Shaping an antibody Fv against an Enterobacterales stress protein

The target was a stress protein from Enterobacterales: MIRHILFITPADDASADQIKAVRAAFLCIPQQVEGVVSVEWGVNDSPEGKNAGYTHCVLMTFADEAARQRYLPHPAHDALKFIFRPVLREIIVLDFTLAPEDAAAVTLPGG

The starting Fv, numbered sequentially along each chain, was: VH: QVQLQQSGAELVRPGTSVKISCKASGYTFINSYIGWVKQRPGHGLEWIGDIRLINGKTNYNEKFKGKATLTADTSSSTAYMQLSSLTSEDSAVYFCATSLNKKYYWGQGTTLTVSS VL: DIQMTQSSSSFSVSLGDRTTITCKASEDVNNSVAWFQQKPGNAPRLLISGGTTLQTGVPSRFSGSGSGKDYTLSITSLQTEDVATYYCQQRFDLTHTFGGGTKLEIK

A model of the two together, with the target as the first chain:
């Protein structure tokens, strides 16, 4: 599995409707591109104040390298970039391949 | 009241450098961007670049890379633009500007004259 | 860089007339266009953001329209205080390119 993580600052003049459209476009990607396992959208709510001005996060997960290679040139990705570009002030992108030994989890009670 | 106050007019010789200041008041400076604009007669407005105050990240118009350097001092709520290797083509009015809560605020402009 | 072209550098208009100023982008900028007014000796003033959004304190006789590559600023019932130079700016990417400006003059 490959994690594709975006930290985003919207433009100061981006409207709530533009941001909502970007969110909707990201959340539609798993239905449009084979091998995109999940997309998650978040707004920073950390009380620590260590976000360095980034306010939004997108966490996308690819099944494998072939899925990432399919996504990058995909028309759905191009359409997303067109909607996203005027909303985007700053972005940091971090990708990594998840190895089984680099994960730890616990089972939550009740579940 | 949001205000951007720029330093005064500059008369300098070719080949030197100048540093123009933009002091902000009436809002939380670190949460903003400061952009810089050049205006020369016959050339209209040209976007030079901007600096994000919380992380110091800059974006430059390619035309001004190597000419302009954008910095800020958050303790004094002041942004700076340094122009290097000055020529007569750098003679212009320079504005700083910021965008806050979907409103745009401009400094009063700083006239730079580069004279041999 | 995305280029913004204002085809008319100046033109004369009569008081009370409707006037349009055009701006053409070199690529589709998805309504990410701002319009500024500048009077001699003053800093520019933002009139319109996002192609169509009128800024607080800007008279309702100003409006923006357009899509794709082609954008307009309209002034209905031109007033003497509207004599100025008008600039479009794309904000579709971080280069924030301005148009060359259009100066309005009174006949």
């Amino acid at each position: 599995m490959i994690r594709h993580i975006l930290f985003i600052t919207p433009a100061d003049d981006a409207s709530a409707d533009q941001i909502k459209a970007v969110r909707a476009a990201f959340l539609c990607i798993p239905q449009q591109v084979e091998g995109v396992v999940s997309v998650e959208w978040g707004v920073n709510d950390s009380p620590e104040g260590k976000n360095a001005g980034y306010t939004h996060c997108v966490l996308m997960t690819f099944a494998d390298e072939a899925a990432r290679q399919r996504y990058l040139p995909h028309p759905a990705h191009d359409a997303l970039k067109f909607i996203f570009r005027p909303v985007l002030r700053e972005i940091i992108v971090l990708d990594f391949t998840l190895a089984p030994e680099d994960a730890a989890a616990v089972t939550l009670p009740g579940g | 009241q949001v205000q951007l106050q720029q330093s005064g007019a500059e008369l300098v010789r070719p080949g030197t450098s100048v540093k123009i200041s933009c002091k902000a008041s009436g809002y939380t400076f670190i949460n903003s961007y400061i952009g810089w604009v050049k205006q020369r007669p016959g050339h209209g407005l040209e976007w030079i670049g901007d600096i994000r105050l919380i992380n110091g990240k800059t974006n430059y118009n390619e035309k001004f890379k190597g000419k302009a350097t954008l910095t800020a001092d958050t303790s004094s709520s002041t942004a700076y633009m340094q122009l290097s290797s000055l020529t007569s083509e750098d003679s212009a009015v320079y504005f700083c500007a910021t965008s806050l809560n979907k409103k745009y605020y401009w400094g009063q402009g700083t006239t730079l004259t580069v004279s041999s | 860089d995305i280029q913004m072209t204002q085809s008319s550098s100046s033109f004369s208009v009569s008081l009370g007339d409707r006037t349009t100023i055009t701006c053409k982008a070199s690529e589709d900028v998805n309504n990410s266009v701002a319009w500024f007014q500048q009077k001699p000796g003053n800093a520019p003033r933002l009139l319109i953001s996002g192609g169509t959004t009128l800024q607080t304190g800007v008279p309702s006789r100003f409006s923006g329209s357009g899509s794709g590559k082609d954008y307009t600023l309209s002034i209905t019932s031109l007033q003497t205080e509207d004599v100025a130079t008008y600039y479009c700016q794309q904000r579709f990417d971080l280069t924030h390119t301005f148009g060359g400006g259009t100066k309005l003059e009174i006949k």

All structures and binding effects here were computed, not measured.

For our first step, the predicted binding call on light-chain F92S/D93N was a large loss. Phe92 had rested against target Phe82, Arg85 and Pro86, and Asp93 had formed a salt bridge with Arg85. The variant had no reliable pose, perhaps for want of the ring, the charge or both. The starting design remained our template, the best so far.

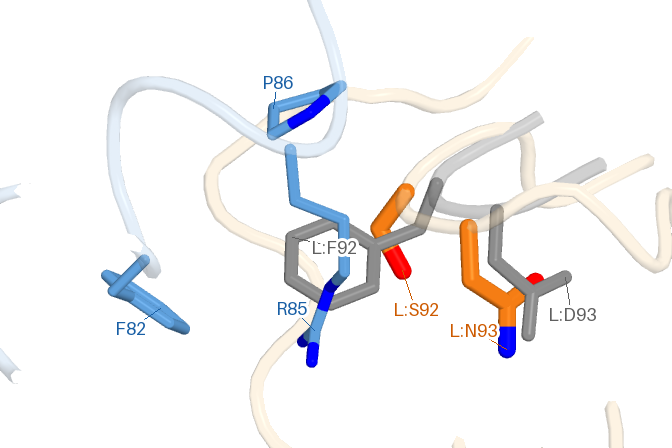
Light-chain F92S/D93N beside target Phe82, Arg85 and Pro86, with old side chains gray, new ones orange and the target blue. Each close-up shows one of several predicted models, with close polar atoms joined by dashes; some don't hold up in repeat predictions, and the text doesn't count them.

After heavy-chain K57R and light-chain T52S/F92Y, the binder was predicted to hold on more tightly. Heavy-chain Lys57 had only grazed target Glu90, whereas arginine, with its broad charged tip, packed against it and formed a salt bridge. Light-chain Tyr92 kept the old ring's contacts, position 52 stayed clear of the target, and Asn30 gained a hydrogen bond to the target's Phe82 backbone. The salt bridge plausibly helped, though no swap was isolated. All three entered the template.

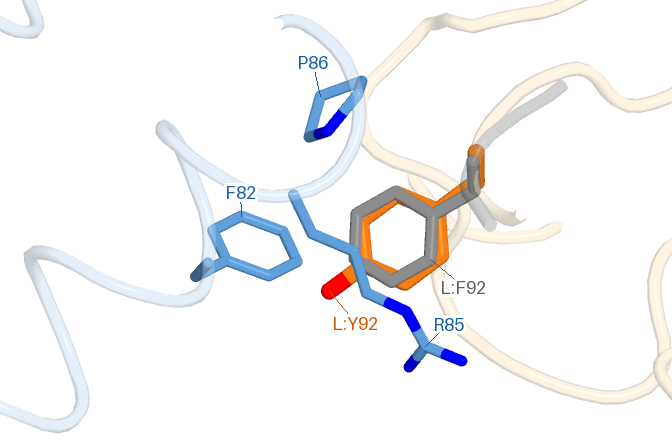
Light-chain F92Y beside target Phe82, Arg85 and Pro86.

Engineered into that template, heavy-chain R52Y with light-chain D93G loosened predicted binding sharply. Heavy-chain Arg52 had hydrogen-bonded to target Thr9 and the Gly53 backbone and salt-bridged Glu90, a combination tyrosine cannot supply. Glycine also removed the light-chain side chain lying against target Arg85. No convincing complex emerged, and the template stayed.

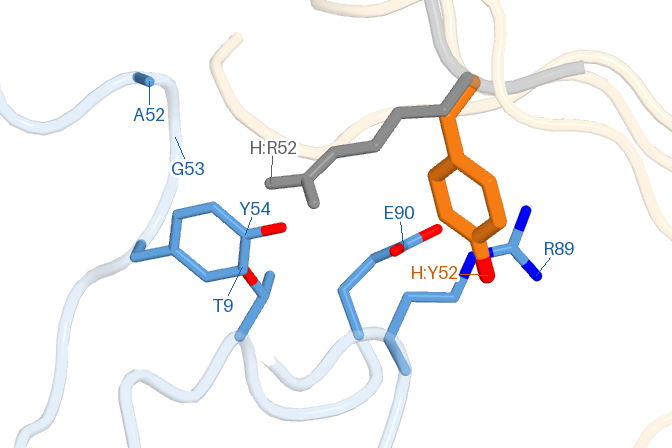
Heavy-chain R52Y, laid onto the earlier pose, near target Thr9, Gly53 and Glu90.

Next came heavy-chain K102E with light-chain N30D, and predicted binding was greatly weakened, with no dependable pose. Lys102 had hydrogen-bonded to target Asp12 and Ala14, so glutamate may have been repelled by this acidic loop. Aspartate, for its part, lacks the amide that Asn30 probably used to bond to the target's Phe82 backbone. We kept neither swap.

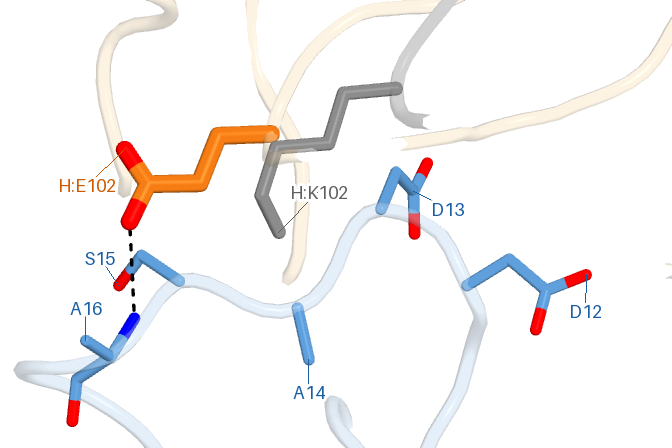
Heavy-chain K102E beside target Asp12, Asp13 and Ala14.

The computed call for heavy-chain Y33F with light-chain L94F was a gain. Losing its hydroxyl cost heavy-chain residue 33 a hydrogen bond to target Arg89, but the ring now packed against both Arg89 and Glu90. Light-chain Leu94 had reached only Arg89, while phenylalanine lay along the target from Leu88 to Ile91. Broader coverage of this strand may have outweighed the lost bond. Both swaps were carried forward.

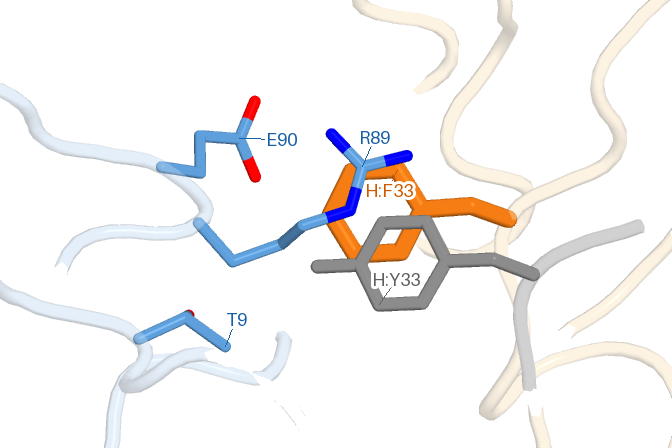
Heavy-chain Y33F near target Thr9, Arg89 and Glu90.

After heavy-chain F33H/L100F, the modelled grip was about as tight as the template's. Histidine packed against target Arg89 and Glu90 as phenylalanine had, suggesting that a smaller, more polar ring could serve here. Position 100 merely brushed target Asp12 with either side chain. The template was unchanged.

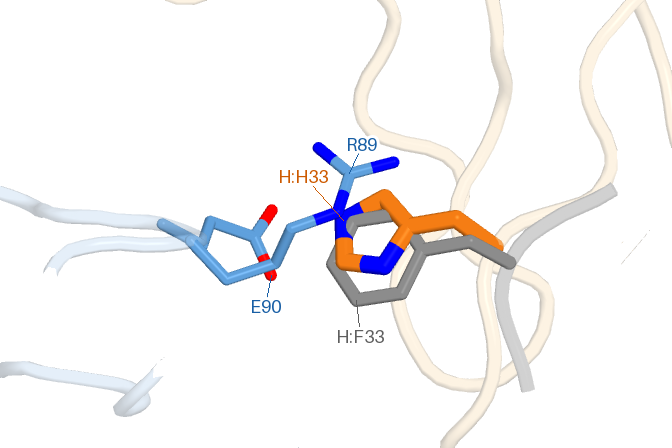
Heavy-chain F33H against target Arg89 and Glu90.

Built into the template, heavy-chain R52F with light-chain H96L loosened predicted binding drastically. Phenylalanine has neither the charge for target Glu90 nor the donors for Thr9 and Gly53. His96 had hardly touched target Arg89, so the arginine was the more obvious suspect, but the variant gave no trustworthy pose to examine. It was set aside.

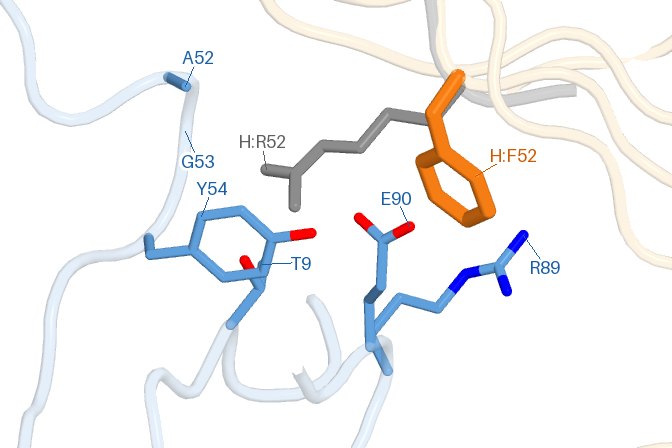
Heavy-chain R52F, laid onto the earlier pose, near target Thr9, Gly53 and Glu90.

The following step was heavy-chain R52F/L100V, and computed binding was again far weaker, without a settled pose. Leu100 had only skimmed target Asp12, and light-chain His96 was intact this time. That pointed more firmly to the loss of Arg52's polar contacts. The template stood.

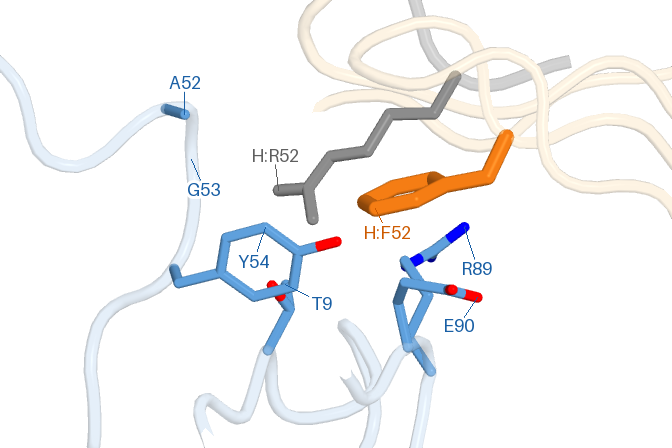
Heavy-chain R52F near target Thr9, Gly53 and Glu90.

For heavy-chain R52S with light-chain H96E, the predicted call was a large loss. Serine can hydrogen-bond, but it is uncharged and probably too short to span target Thr9, Gly53 and Glu90. Glutamate near target Arg89 might have looked attractive, yet the pair could not be placed with confidence. Neither swap was retained.

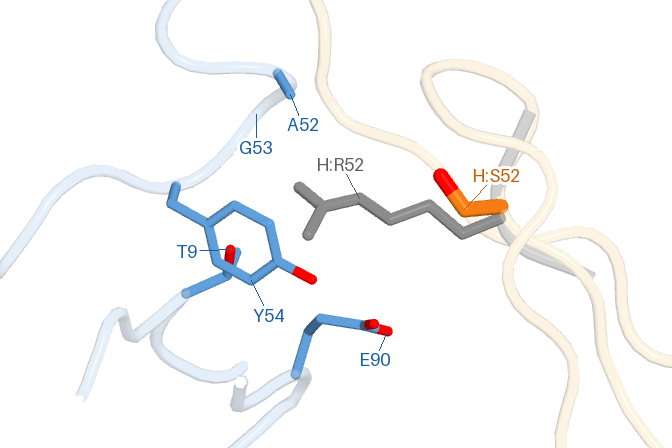
Heavy-chain R52S near target Thr9, Gly53 and Glu90.

After heavy-chain N55K/R57F and light-chain Y92D, the binder was expected to hold on far more loosely. Asn55 had hydrogen-bonded to target Tyr54 and Glu90, and Arg57 had engaged Glu90 and the Ile91 backbone. Aspartate also put a small charged group where a ring had covered target Phe82 and Pro86. With so much altered and no credible pose, we could not divide the blame. The template remained.

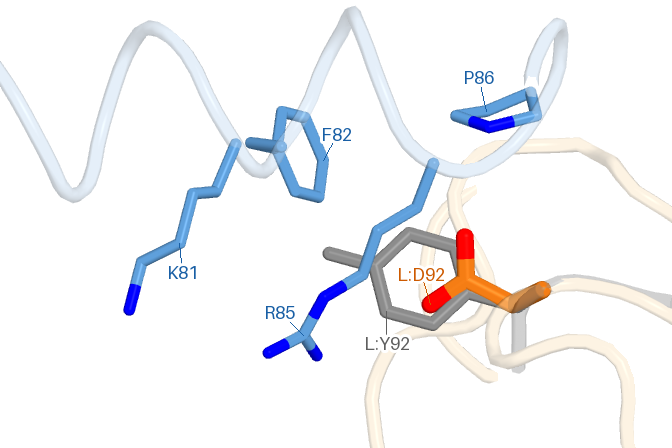
Light-chain Y92D, laid onto the earlier pose, beside target Phe82, Arg85 and Pro86.

Introduced together, heavy-chain R52L/S99K and light-chain N30R loosened modelled binding severely. Leucine could not reproduce Arg52's polar contacts. Ser99 had hydrogen-bonded to target Asp12, and Asn30 had fitted against target Phe82 and Pro86, so long replacements may have crowded both sites. The pose was unresolved, and we dropped all three.

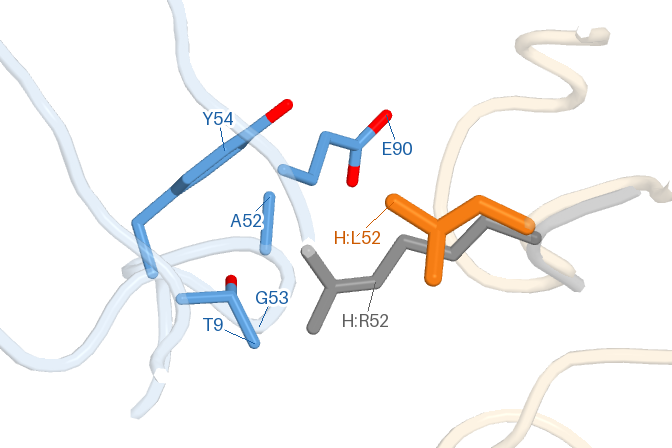
Heavy-chain R52L, laid onto the earlier pose, near target Thr9, Gly53 and Glu90.

Then came light-chain F94L/H96L, with predicted binding much weakened and no reliable complex. Leucine gave up the ring spanning target Leu88 to Ile91. Earlier templates had managed with Leu94, though, so His96 may have mattered too, in a way its faint contact with target Arg89 did not explain. The template was kept.

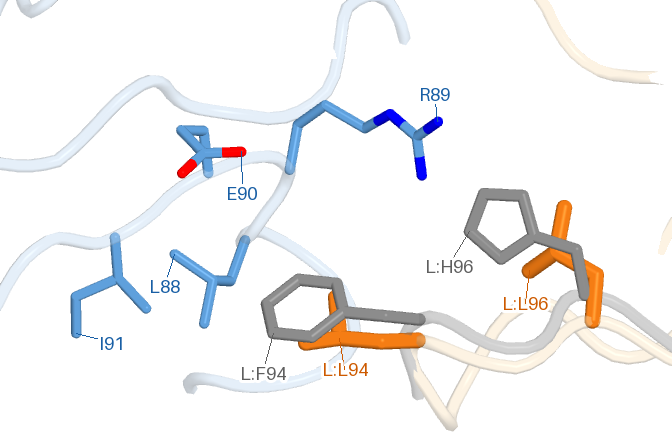
Light-chain F94L/H96L along target Leu88, Arg89, Glu90 and Ile91.

The modelled call for light-chain Y92H/H96K was a steep loss. Histidine offered a smaller, more polar surface than tyrosine to target Phe82, Arg85 and Pro86, while lysine brought a positive charge near target Arg89. Either could have explained the lack of a convincing pose, and neither was adopted.

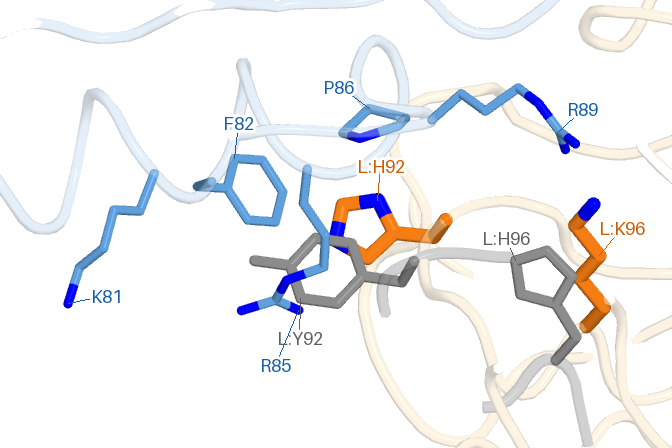
Light-chain Y92H/H96K near target Phe82, Arg85, Pro86 and Arg89.

After heavy-chain L100F with light-chain S32A, the predicted hold was tighter than the template's. Ser32 had scarcely met target Pro86, whereas alanine packed against it, a methyl group suiting that nonpolar ring. Phe100 still only grazed target Asp12, and heavy-chain Asn55 lost its hydrogen bonds to target Tyr54 and Glu90. The contacts hinted at alanine as the contributor, but it was never tested alone. Both swaps joined the template.

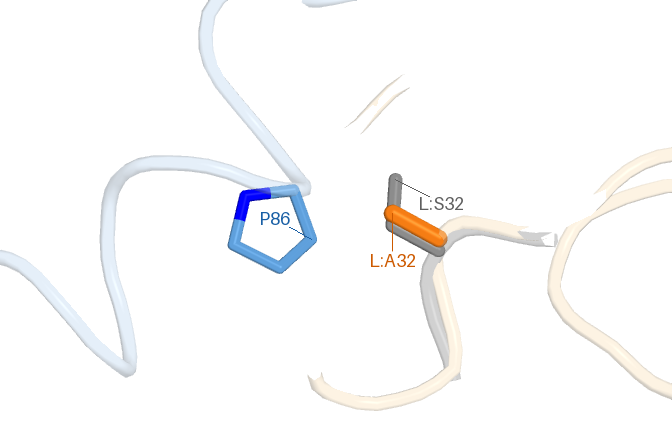
Light-chain S32A beside target Pro86.

Engineered into this template, heavy-chain R57M with light-chain N30D loosened predicted binding greatly. Arg57 had salt-bridged target Glu90, hydrogen-bonded to Tyr54 and the Ile91 backbone, and packed against Ile92. Methionine offers length without that charge or those donors, and aspartate again removed the amide facing target Phe82. No dependable pose resulted, and the template stayed.

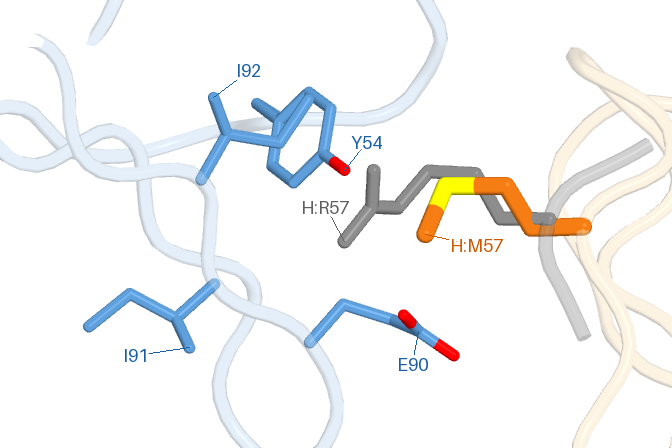
Heavy-chain R57M near target Tyr54, Glu90, Ile91 and Ile92.

The best design overall thus carried heavy-chain Y33F/K57R/L100F and light-chain S32A/T52S/F92Y/L94F. It was predicted to bind far better than the start, with moderate confidence in its interface.

Its sequence was: VH: QVQLQQSGAELVRPGTSVKISCKASGYTFINSFIGWVKQRPGHGLEWIGDIRLINGRTNYNEKFKGKATLTADTSSSTAYMQLSSLTSEDSAVYFCATSFNKKYYWGQGTTLTVSS VL: DIQMTQSSSSFSVSLGDRTTITCKASEDVNNAVAWFQQKPGNAPRLLISGGSTLQTGVPSRFSGSGSGKDYTLSITSLQTEDVATYYCQQRYDFTHTFGGGTKLEIK

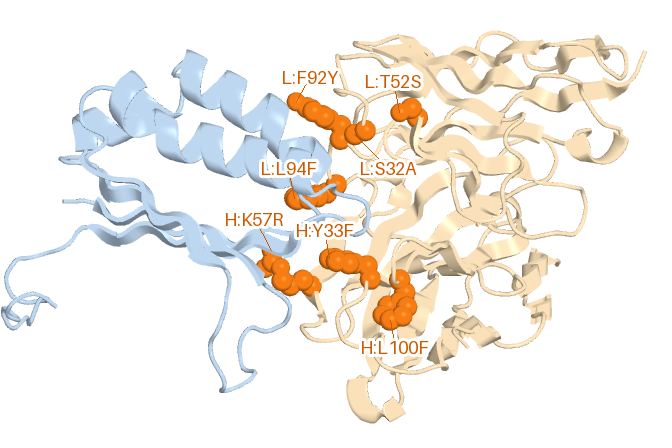
The final complex, with the target pale blue, the binder pale orange and side chains that differ from the start as orange spheres.

So what did this target want? Since swaps always came in groups, the lessons for single positions are inferences. Around target Glu90, the predictions favored long, positive hydrogen-bond donors, namely arginines at heavy-chain 52 and 57. Along the target's Arg89 strand they favored rings at heavy-chain 33 and light-chain 94, with heavy-chain Asp50 pairing with Arg89. The target's acidic Asp12 and Asp13 were met by heavy-chain Ser99 and Lys102 and light-chain Arg91. Over target Phe82, Arg85 and Pro86, the preferred light-chain residues were tyrosine or phenylalanine at 92, asparagine at 30 and alanine at 32.

The predictions disfavored every variant that put an uncharged residue in place of either heavy-chain arginine, or glutamate at heavy-chain 102. On the light chain, they argued against a smaller polar residue at 92, a charge at 30, and any of the replacements tried for His96, however marginal its contact looked.